Shaping a minibinder for an N-acetyltransferase domain

How does a small helical protein cover a surface where oily side chains lie among charged groups and exposed loop backbone? It has to bury the nonpolar parts without stranding polar groups that would otherwise bond to water. Here the surface belongs to an N-acetyltransferase domain-containing protein from Bacteroidota, and the sequence may represent just one domain.

Target: MKISSEEIILQTTSSDDTELRRLLEDYHDIKYMSEKRLYPSAMPSEYVFRIEAGSNLIGEASLTNIKWLNRKSELSLALSPAYYRKGYGSIALKLLIGFAFDTMNFHRLEAEIVEENTASLTLFRKAGFIMEGRLREAKYINGKYQDILRYGLLREEYNPEWMAISDSIL

Starting 68-residue minibinder: ESLVERYKKMGPGAVAELESDLKQLIKNFEELLEFLKKSKYLSEEDKEDEKKFAESAIEWSKEQLKEI

Predicted structure:
């Protein structure tokens, strides 16, 4: 595929483009290179957990897109609707944050939340996540484009004492 | 093609950055080993499994450094 305007041409290429590879081989600022190039394929890029309440399977919690050099991960939770509004999301989130920071020594956790998902927004804000950006019209839901909100939590901002588990239980 | 061979083709500046990143990875995983000892979330069996991963990652990183 080829796209052009004036003296500039954009042309599709592949990983086999030896001319392009040679042109870029002397690029001295490799800190823009993907961190994935530093890991064997067997290094985990995710931890996926079943969430169980007593003997019941109620959902999934995960750390995904793990960057071991930068010590960061995406975080997500999904509960079956049958278990909503019972405080289980808050407990699972606290456990996953504690695992990431206190066991796995991560520096940073990230989350994406669709703007209309006010329950998740409330949960993550109470856990201390800070909004860092708005991805305008990033997701199509129910006939319209919704914004996605990006949230972050740094290890130094983590405080288990003010996490909202007791509020949700009450 | 090995990771080190690819970086050598990119030039000596790229190799220096790779060396620095591999040393930082070793440090990160050595710190992870210390955090595992203190974990209240994992069973002793799960701690041992994560320890084996971290030690394998350290060893792989050291092997890459020897290729430089």
């Amino acid at each position: 595929m080829k796209i052009s305007s004036e003296e500039i041409i954009l042309q599709t290429t592949s990983s086999d483009d030896t001319e392009l590879r040679r042109l870029l081989e002397d690029y001295h600022d490799i800190k823009y290179m993907s961190e994935k190039r530093l890991y064997p394929s067997a290094m985990p890029s995710e931890y996926v957990f079943r969430i169980e309440a007593g003997s019941n399977l109620i959902g999934e919690a995960s750390l995904t897109n793990i960057k071991w050099l930068n010590r960061k991960s995406e975080l997500s939770l999904a509960l079956s609707p049958a278990y909503y509004r019972k405080g289980y999301g808050s407990i699972a989130l606290k456990l996953l944050i504690g695992f990431a920071f206190d066991t796995m020594n991560f520096h940073r956790l990230e989350a994406e939340i669709v703007e209309e998902n006010t329950a998740s927004l409330t949960l993550f804000r109470k856990a201390g996540f800070i909004m860092e950006g708005r991805l305008r019209e990033a997701k199509y839901i129910n006939g319209k484009y919704q914004d996605i909100l990006r949230y972050g939590l740094l290890r130094e901002e983590y405080n288990p004492e003010w996490m909202a588990i007791s509020d949700s239980i009450l | 093609e090995s990771l080190v061979e690819r970086y050598k083709k990119m030039g000596p500046g790229a190799v220096a950055e790779l060396e620095s990143d591999l040393k930082q990875l070793i440090k990160n995983f050595e710190e992870l080993l210390e955090f595992l000892k203190k974990s209240k979330y994992l069973s002793e069996e799960d701690k041992e499994d994560e320890k084996k991963f971290a030690e394998s990652a350290i060893e792989w990183s050291k092997e890459q450094l020897k290729e430089i």

All structures here are computed, so every effect on binding is a prediction rather than a measurement. Each candidate is made from, and compared with, the best design so far, called the reference.

What does Q24M do in the binder's second helix, where Gln24 rests against target Leu69?

Result: The replacement is predicted to be tolerated, without gain, and is not kept. Methionine meets the same leucine, which suggests that either side chain can cover it.

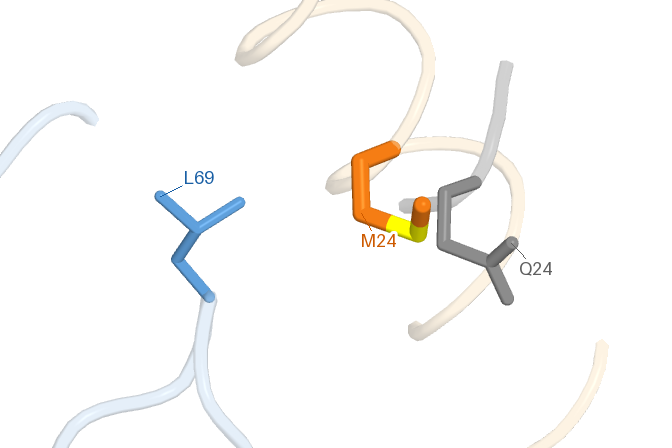
Q24M beside target Leu69, with the old side chain gray, the new one orange and the target blue. In every panel, a dashed line is a polar contact in that particular model; some don't hold up in repeat predictions, and the text doesn't count them.

Binder Leu18, in the same helix, only grazes target Leu38. How does L18Y fare?

Result: It ranks about level, and the reference stands. Tyrosine makes fuller contact with Leu38, and binder Tyr7 gains a hydrogen bond to the backbone of target Arg37, but these additions bring no clear advantage.

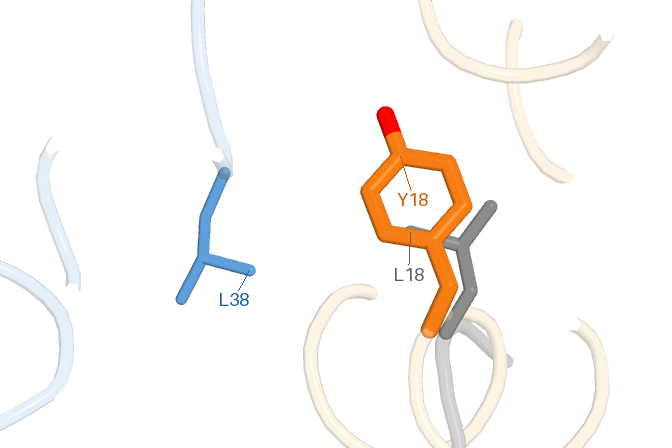
L18Y beside target Leu38.

What follows from E50Y in the third helix, where binder Glu50 lies against target Tyr47 and hydrogen-bonds to it?

Result: The change is predicted to be harmful. The new ring touches target Tyr47 and Met104, but the hydrogen bond is gone, and nonpolar contact probably cannot make up for it.

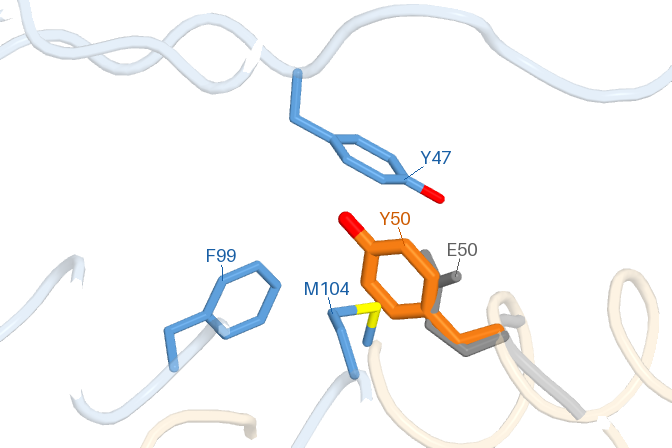
E50Y with target Tyr47, Phe99 and Met104.

Binder Ala54, a turn further along, has no steady contact with the target. What does A54V do?

Result: This candidate ranks higher and becomes the reference. Valine reaches target Met43, while binder Leu18 and Leu22 settle against target Leu38, and binder Leu25 against target Pro40. A slightly larger hydrophobic group plausibly fills space that alanine leaves open.

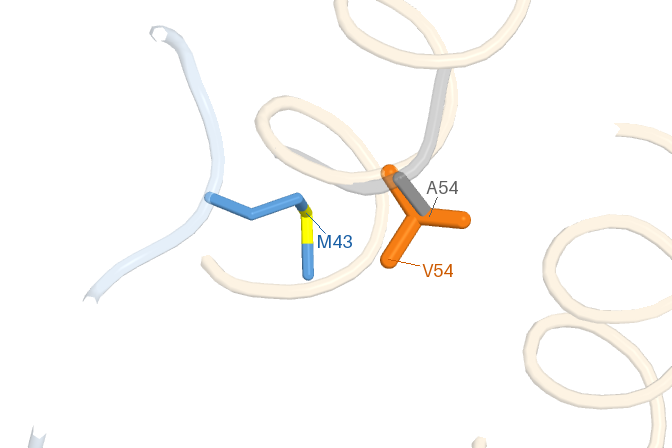
A54V beside target Met43.

In the second helix, binder Glu17 touches target Ile30 and Lys31 and hydrogen-bonds to the latter's backbone. What about E17M?

Result: Predicted to be harmless but no better, it is set aside. Methionine keeps both neighbors without the hydrogen bond, so that bond seems to contribute little.

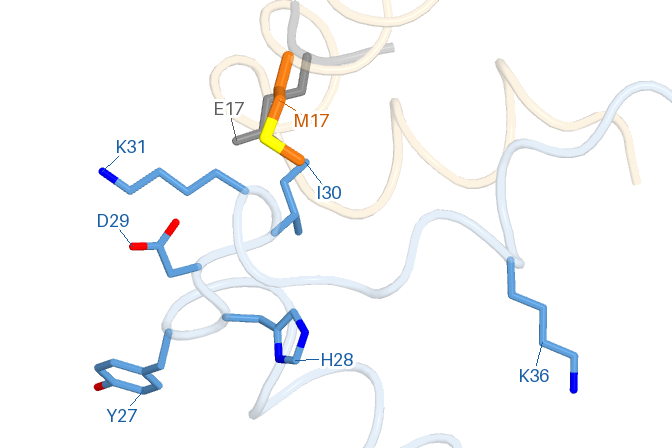
E17M near target Ile30, Lys31 and surrounding residues.

Binder Asn28, also in the second helix, hydrogen-bonds to the backbone of target Trp68 and Leu69 and leans on Arg71. How does N28K compare?

Result: It ranks lower. Lysine retains the Leu69 bond and the Arg71 contact but loses the bond to Trp68. A long, flexible amine probably matches this loop less well than a compact amide.

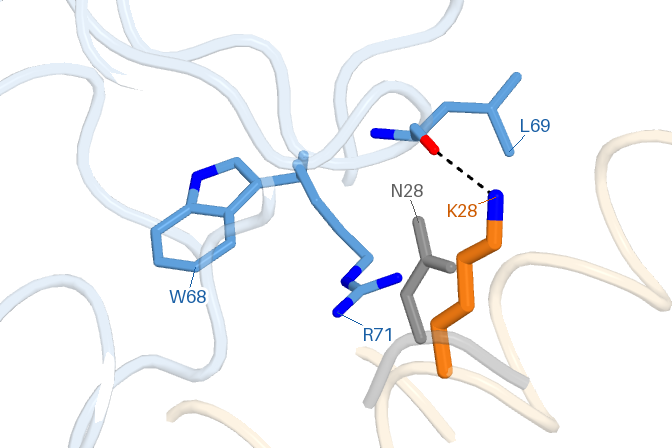
N28K with target Trp68, Leu69 and Arg71.

What if N28Y replaces that same backbone-bonding asparagine?

Result: The replacement is predicted to be damaging. Tyrosine contacts target Trp68, Arg71 and Asn105 and bonds to the backbone of Met104, giving up the original hydrogen bonds. Both variants suggest that asparagine's particular fit to the loop matters.

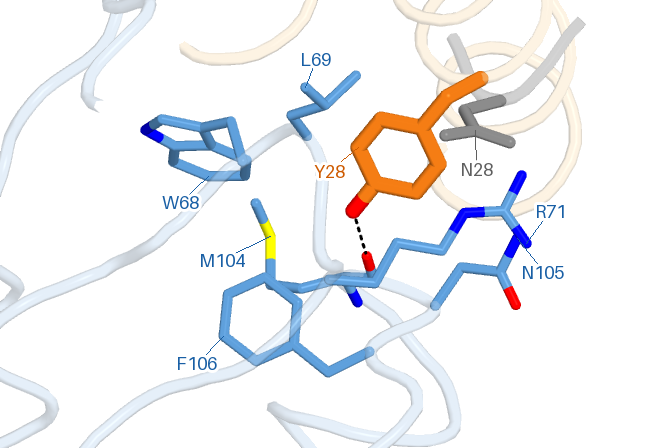
N28Y among target Trp68, Leu69, Arg71, Met104 and Asn105.

In the reference, third-helix Phe53 only brushes target Ala42 and Met43. What is the effect of F53K?

Result: It is predicted to be helpful, and joins A54V in the new reference. Lysine itself just skims target Ala42, Met43 and Pro44, so its own contacts do not explain the gain. Elsewhere, binder Leu3 and Asp21 gain contact with target Leu38 as binder Leu22 loses it. A charged group may simply suit a position with so little to bury.

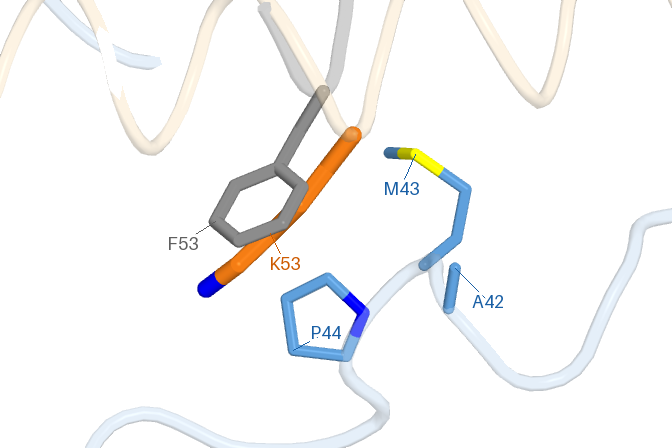
F53K near target Ala42, Met43 and Pro44.

Binder Gly13, in the second helix, scarcely reaches target Glu25. What happens with G13Y?

Result: The ranking is essentially unchanged, so glycine stays. Tyrosine lies against target Asp26 and His28, but covering this polar patch apparently earns little.

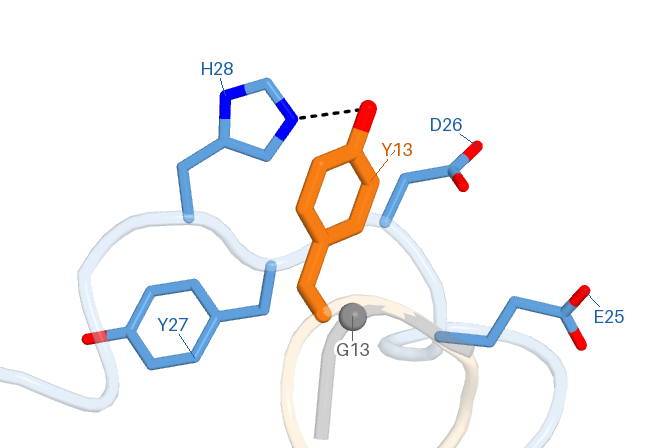
G13Y with target Glu25, Asp26, Tyr27 and His28.

Binder Glu50 now touches target Met104 as well as its hydrogen-bond partner Tyr47. How does E50I fare?

Result: The candidate ranks lower. Isoleucine keeps only the Met104 contact, and binder Lys9 ends up near the like-charged target Arg21. Losing the Tyr47 bond is again a likely cost.

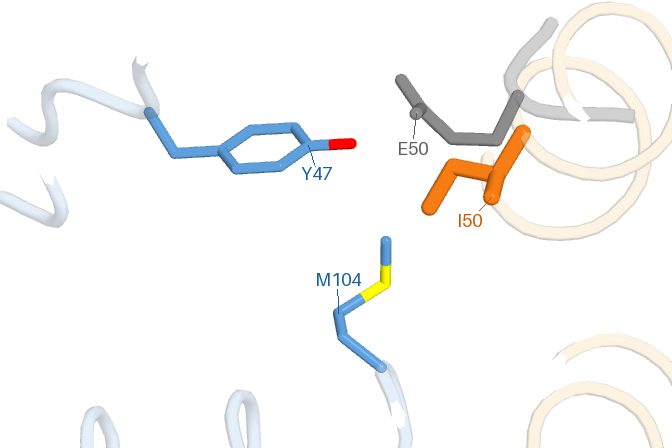
E50I with target Tyr47 and Met104.

What does E50Y do to that pairing with target Tyr47 now that the binder carries Val54 and Lys53?

Result: Here too it is predicted to be harmful. The ring rests on Tyr47 without hydrogen-bonding to it. Every replacement tried here removes a carboxylate, a good acceptor for a tyrosine hydroxyl, which may explain their shared outcome.

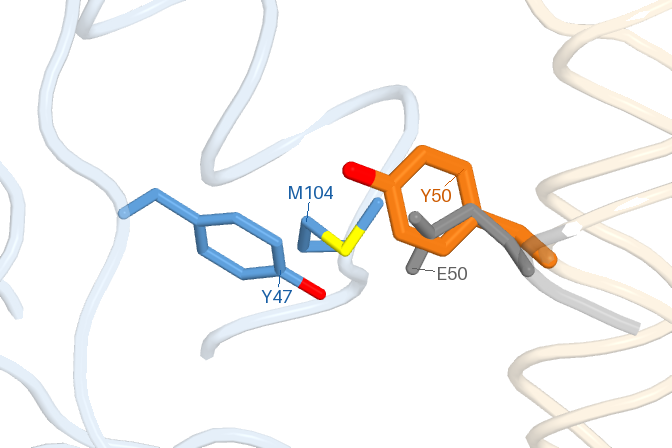
E50Y beside target Tyr47 and Met104.

Binder Ala57, in the third helix, sits against target Pro40 and Met43. What comes of A57W?

Result: Tryptophan is predicted to be damaging. It reaches target Met43, Pro44 and Trp68 and bonds to the backbone of Ala42, but leaves Pro40. Binder Leu18, Phe29 and Leu32 also lose contacts, suggesting that the bulky ring disturbs the wider fit.

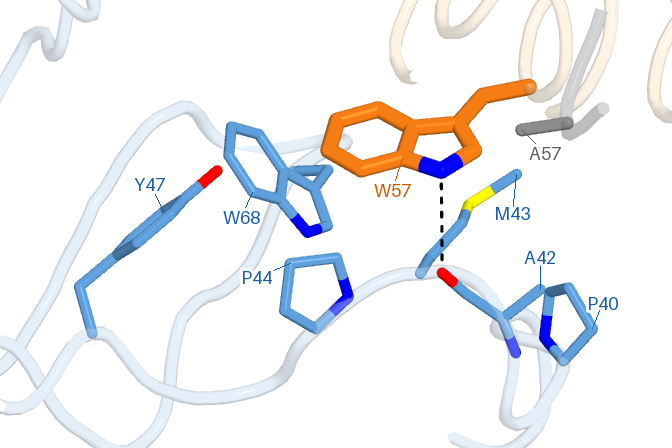
A57W among target Pro40, Ala42, Met43, Pro44 and Trp68.

Second-helix Leu25 nestles among target Leu38, Tyr39, Trp68 and Leu69. How does L25T compare?

Result: It ranks below the reference. Threonine retains only a glancing contact with Leu69 and is probably too short and polar for this hydrophobic cluster.

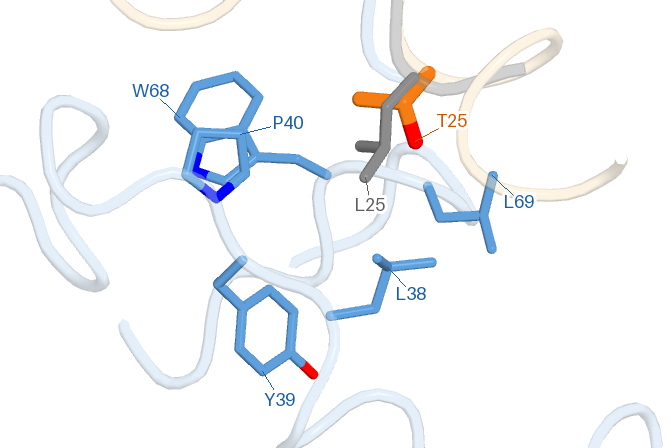
L25T with target Leu38, Tyr39, Pro40, Trp68 and Leu69.

What does V54Q do where binder Val54 meets target Met43?

Result: The change is predicted to be harmful. Glutamine still touches Met43, though binder Met10 parts from target Arg21. A compact nonpolar group seems a better partner for Met43 than a flexible amide.

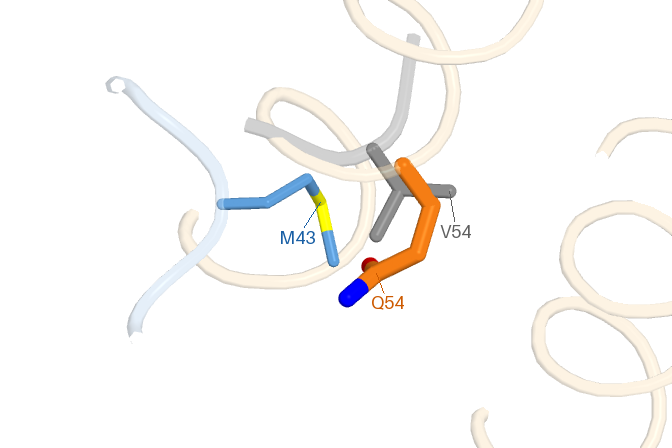
V54Q beside target Met43.

What about A57I, at the binder alanine facing target Pro40 and Met43?

Result: This candidate ranks far lower. Isoleucine keeps Met43 but loses Pro40, and binder Leu3, Leu18 and Leu25 all come away from target Leu38. Both replacements here imply limited room. Isoleucine is smaller than tryptophan, so its larger penalty may reflect branching close to the backbone.

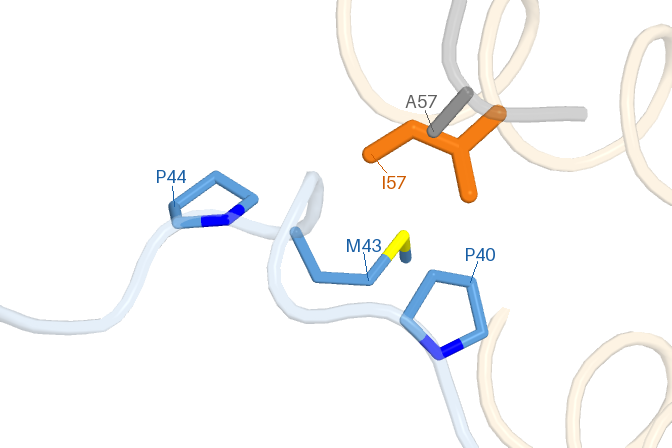
A57I with target Pro40, Met43 and Pro44.

Binder Leu42, in the loop between the second and third helices, touches target Phe99 and Thr103. What follows from L42V?

Result: Valine is predicted to be damaging. It holds Phe99 but not Thr103, and binder Leu25 and Phe29 lose target Tyr39. Leucine's extra reach probably helps seat the loop.

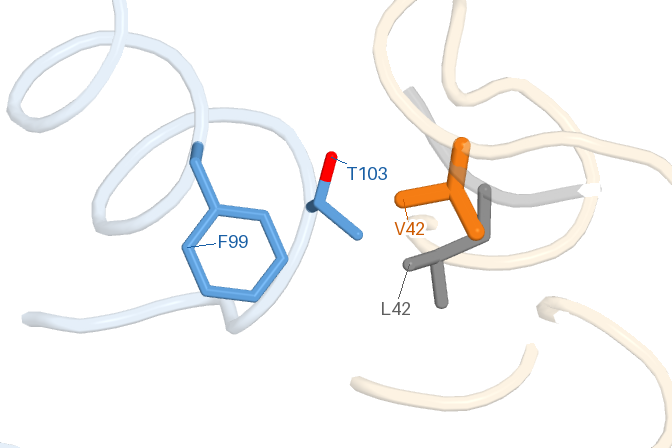
L42V with target Phe99 and Thr103.

Second-helix Glu31 makes only faint contact with target Asn105 in the reference. How does E31N fare?

Result: It is predicted to be very harmful. Asparagine bonds to the backbone of target Thr103, while binder Leu18 and Asp21 lose target Leu38, and binder Leu25 loses target Tyr39. The local contacts do not explain so large a drop, though a shifted pose or asparagine's weaker preference for helices may contribute.

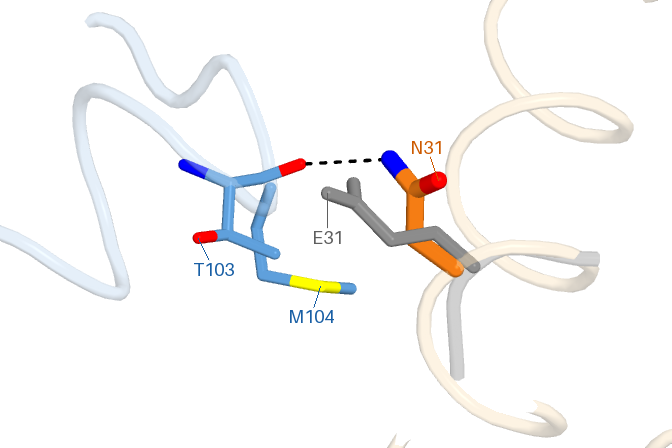
E31N near target Thr103 and Met104, with the old binder laid onto the new pose.

The best design overall carries A54V and F53K. It ranks far higher than the start, and its interface is predicted with confidence.

Final design: ESLVERYKKMGPGAVAELESDLKQLIKNFEELLEFLKKSKYLSEEDKEDEKKKVESAIEWSKEQLKEI

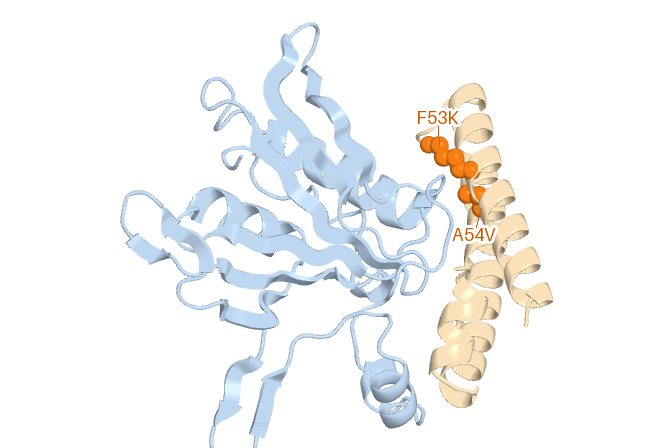
The final complex, with the target pale blue, the binder pale orange and the side chains changed by A54V and F53K as orange spheres.

What does this target want from a binder? The predictions favor a hydrophobic center, with a side chain like leucine at binder position 25 spanning target Leu38, Tyr39, Trp68 and Leu69. Around target Met43 they favor compact, nonpolar valine at binder position 54 and small alanine at 57, with lysine preferred to phenylalanine at the lightly engaged position 53. Binder Leu42 supplies the reach to target Phe99 and Thr103. Binder Phe29, Leu32, Phe35, Tyr41 and Trp60 extend the modeled interface, although no replacement tests them.

The predictions also favor keeping specific polar partners: binder Asn28 for the backbone of target Trp68 and Leu69, and binder Glu50 for target Tyr47. They argue against trading those bonds for bulk, enlarging Ala57, shortening Leu25 or Leu42, and placing glutamine at 54 or asparagine at 31 in the binder. Added contact alone, as with tyrosine at 13 or 18, brings no predicted advantage.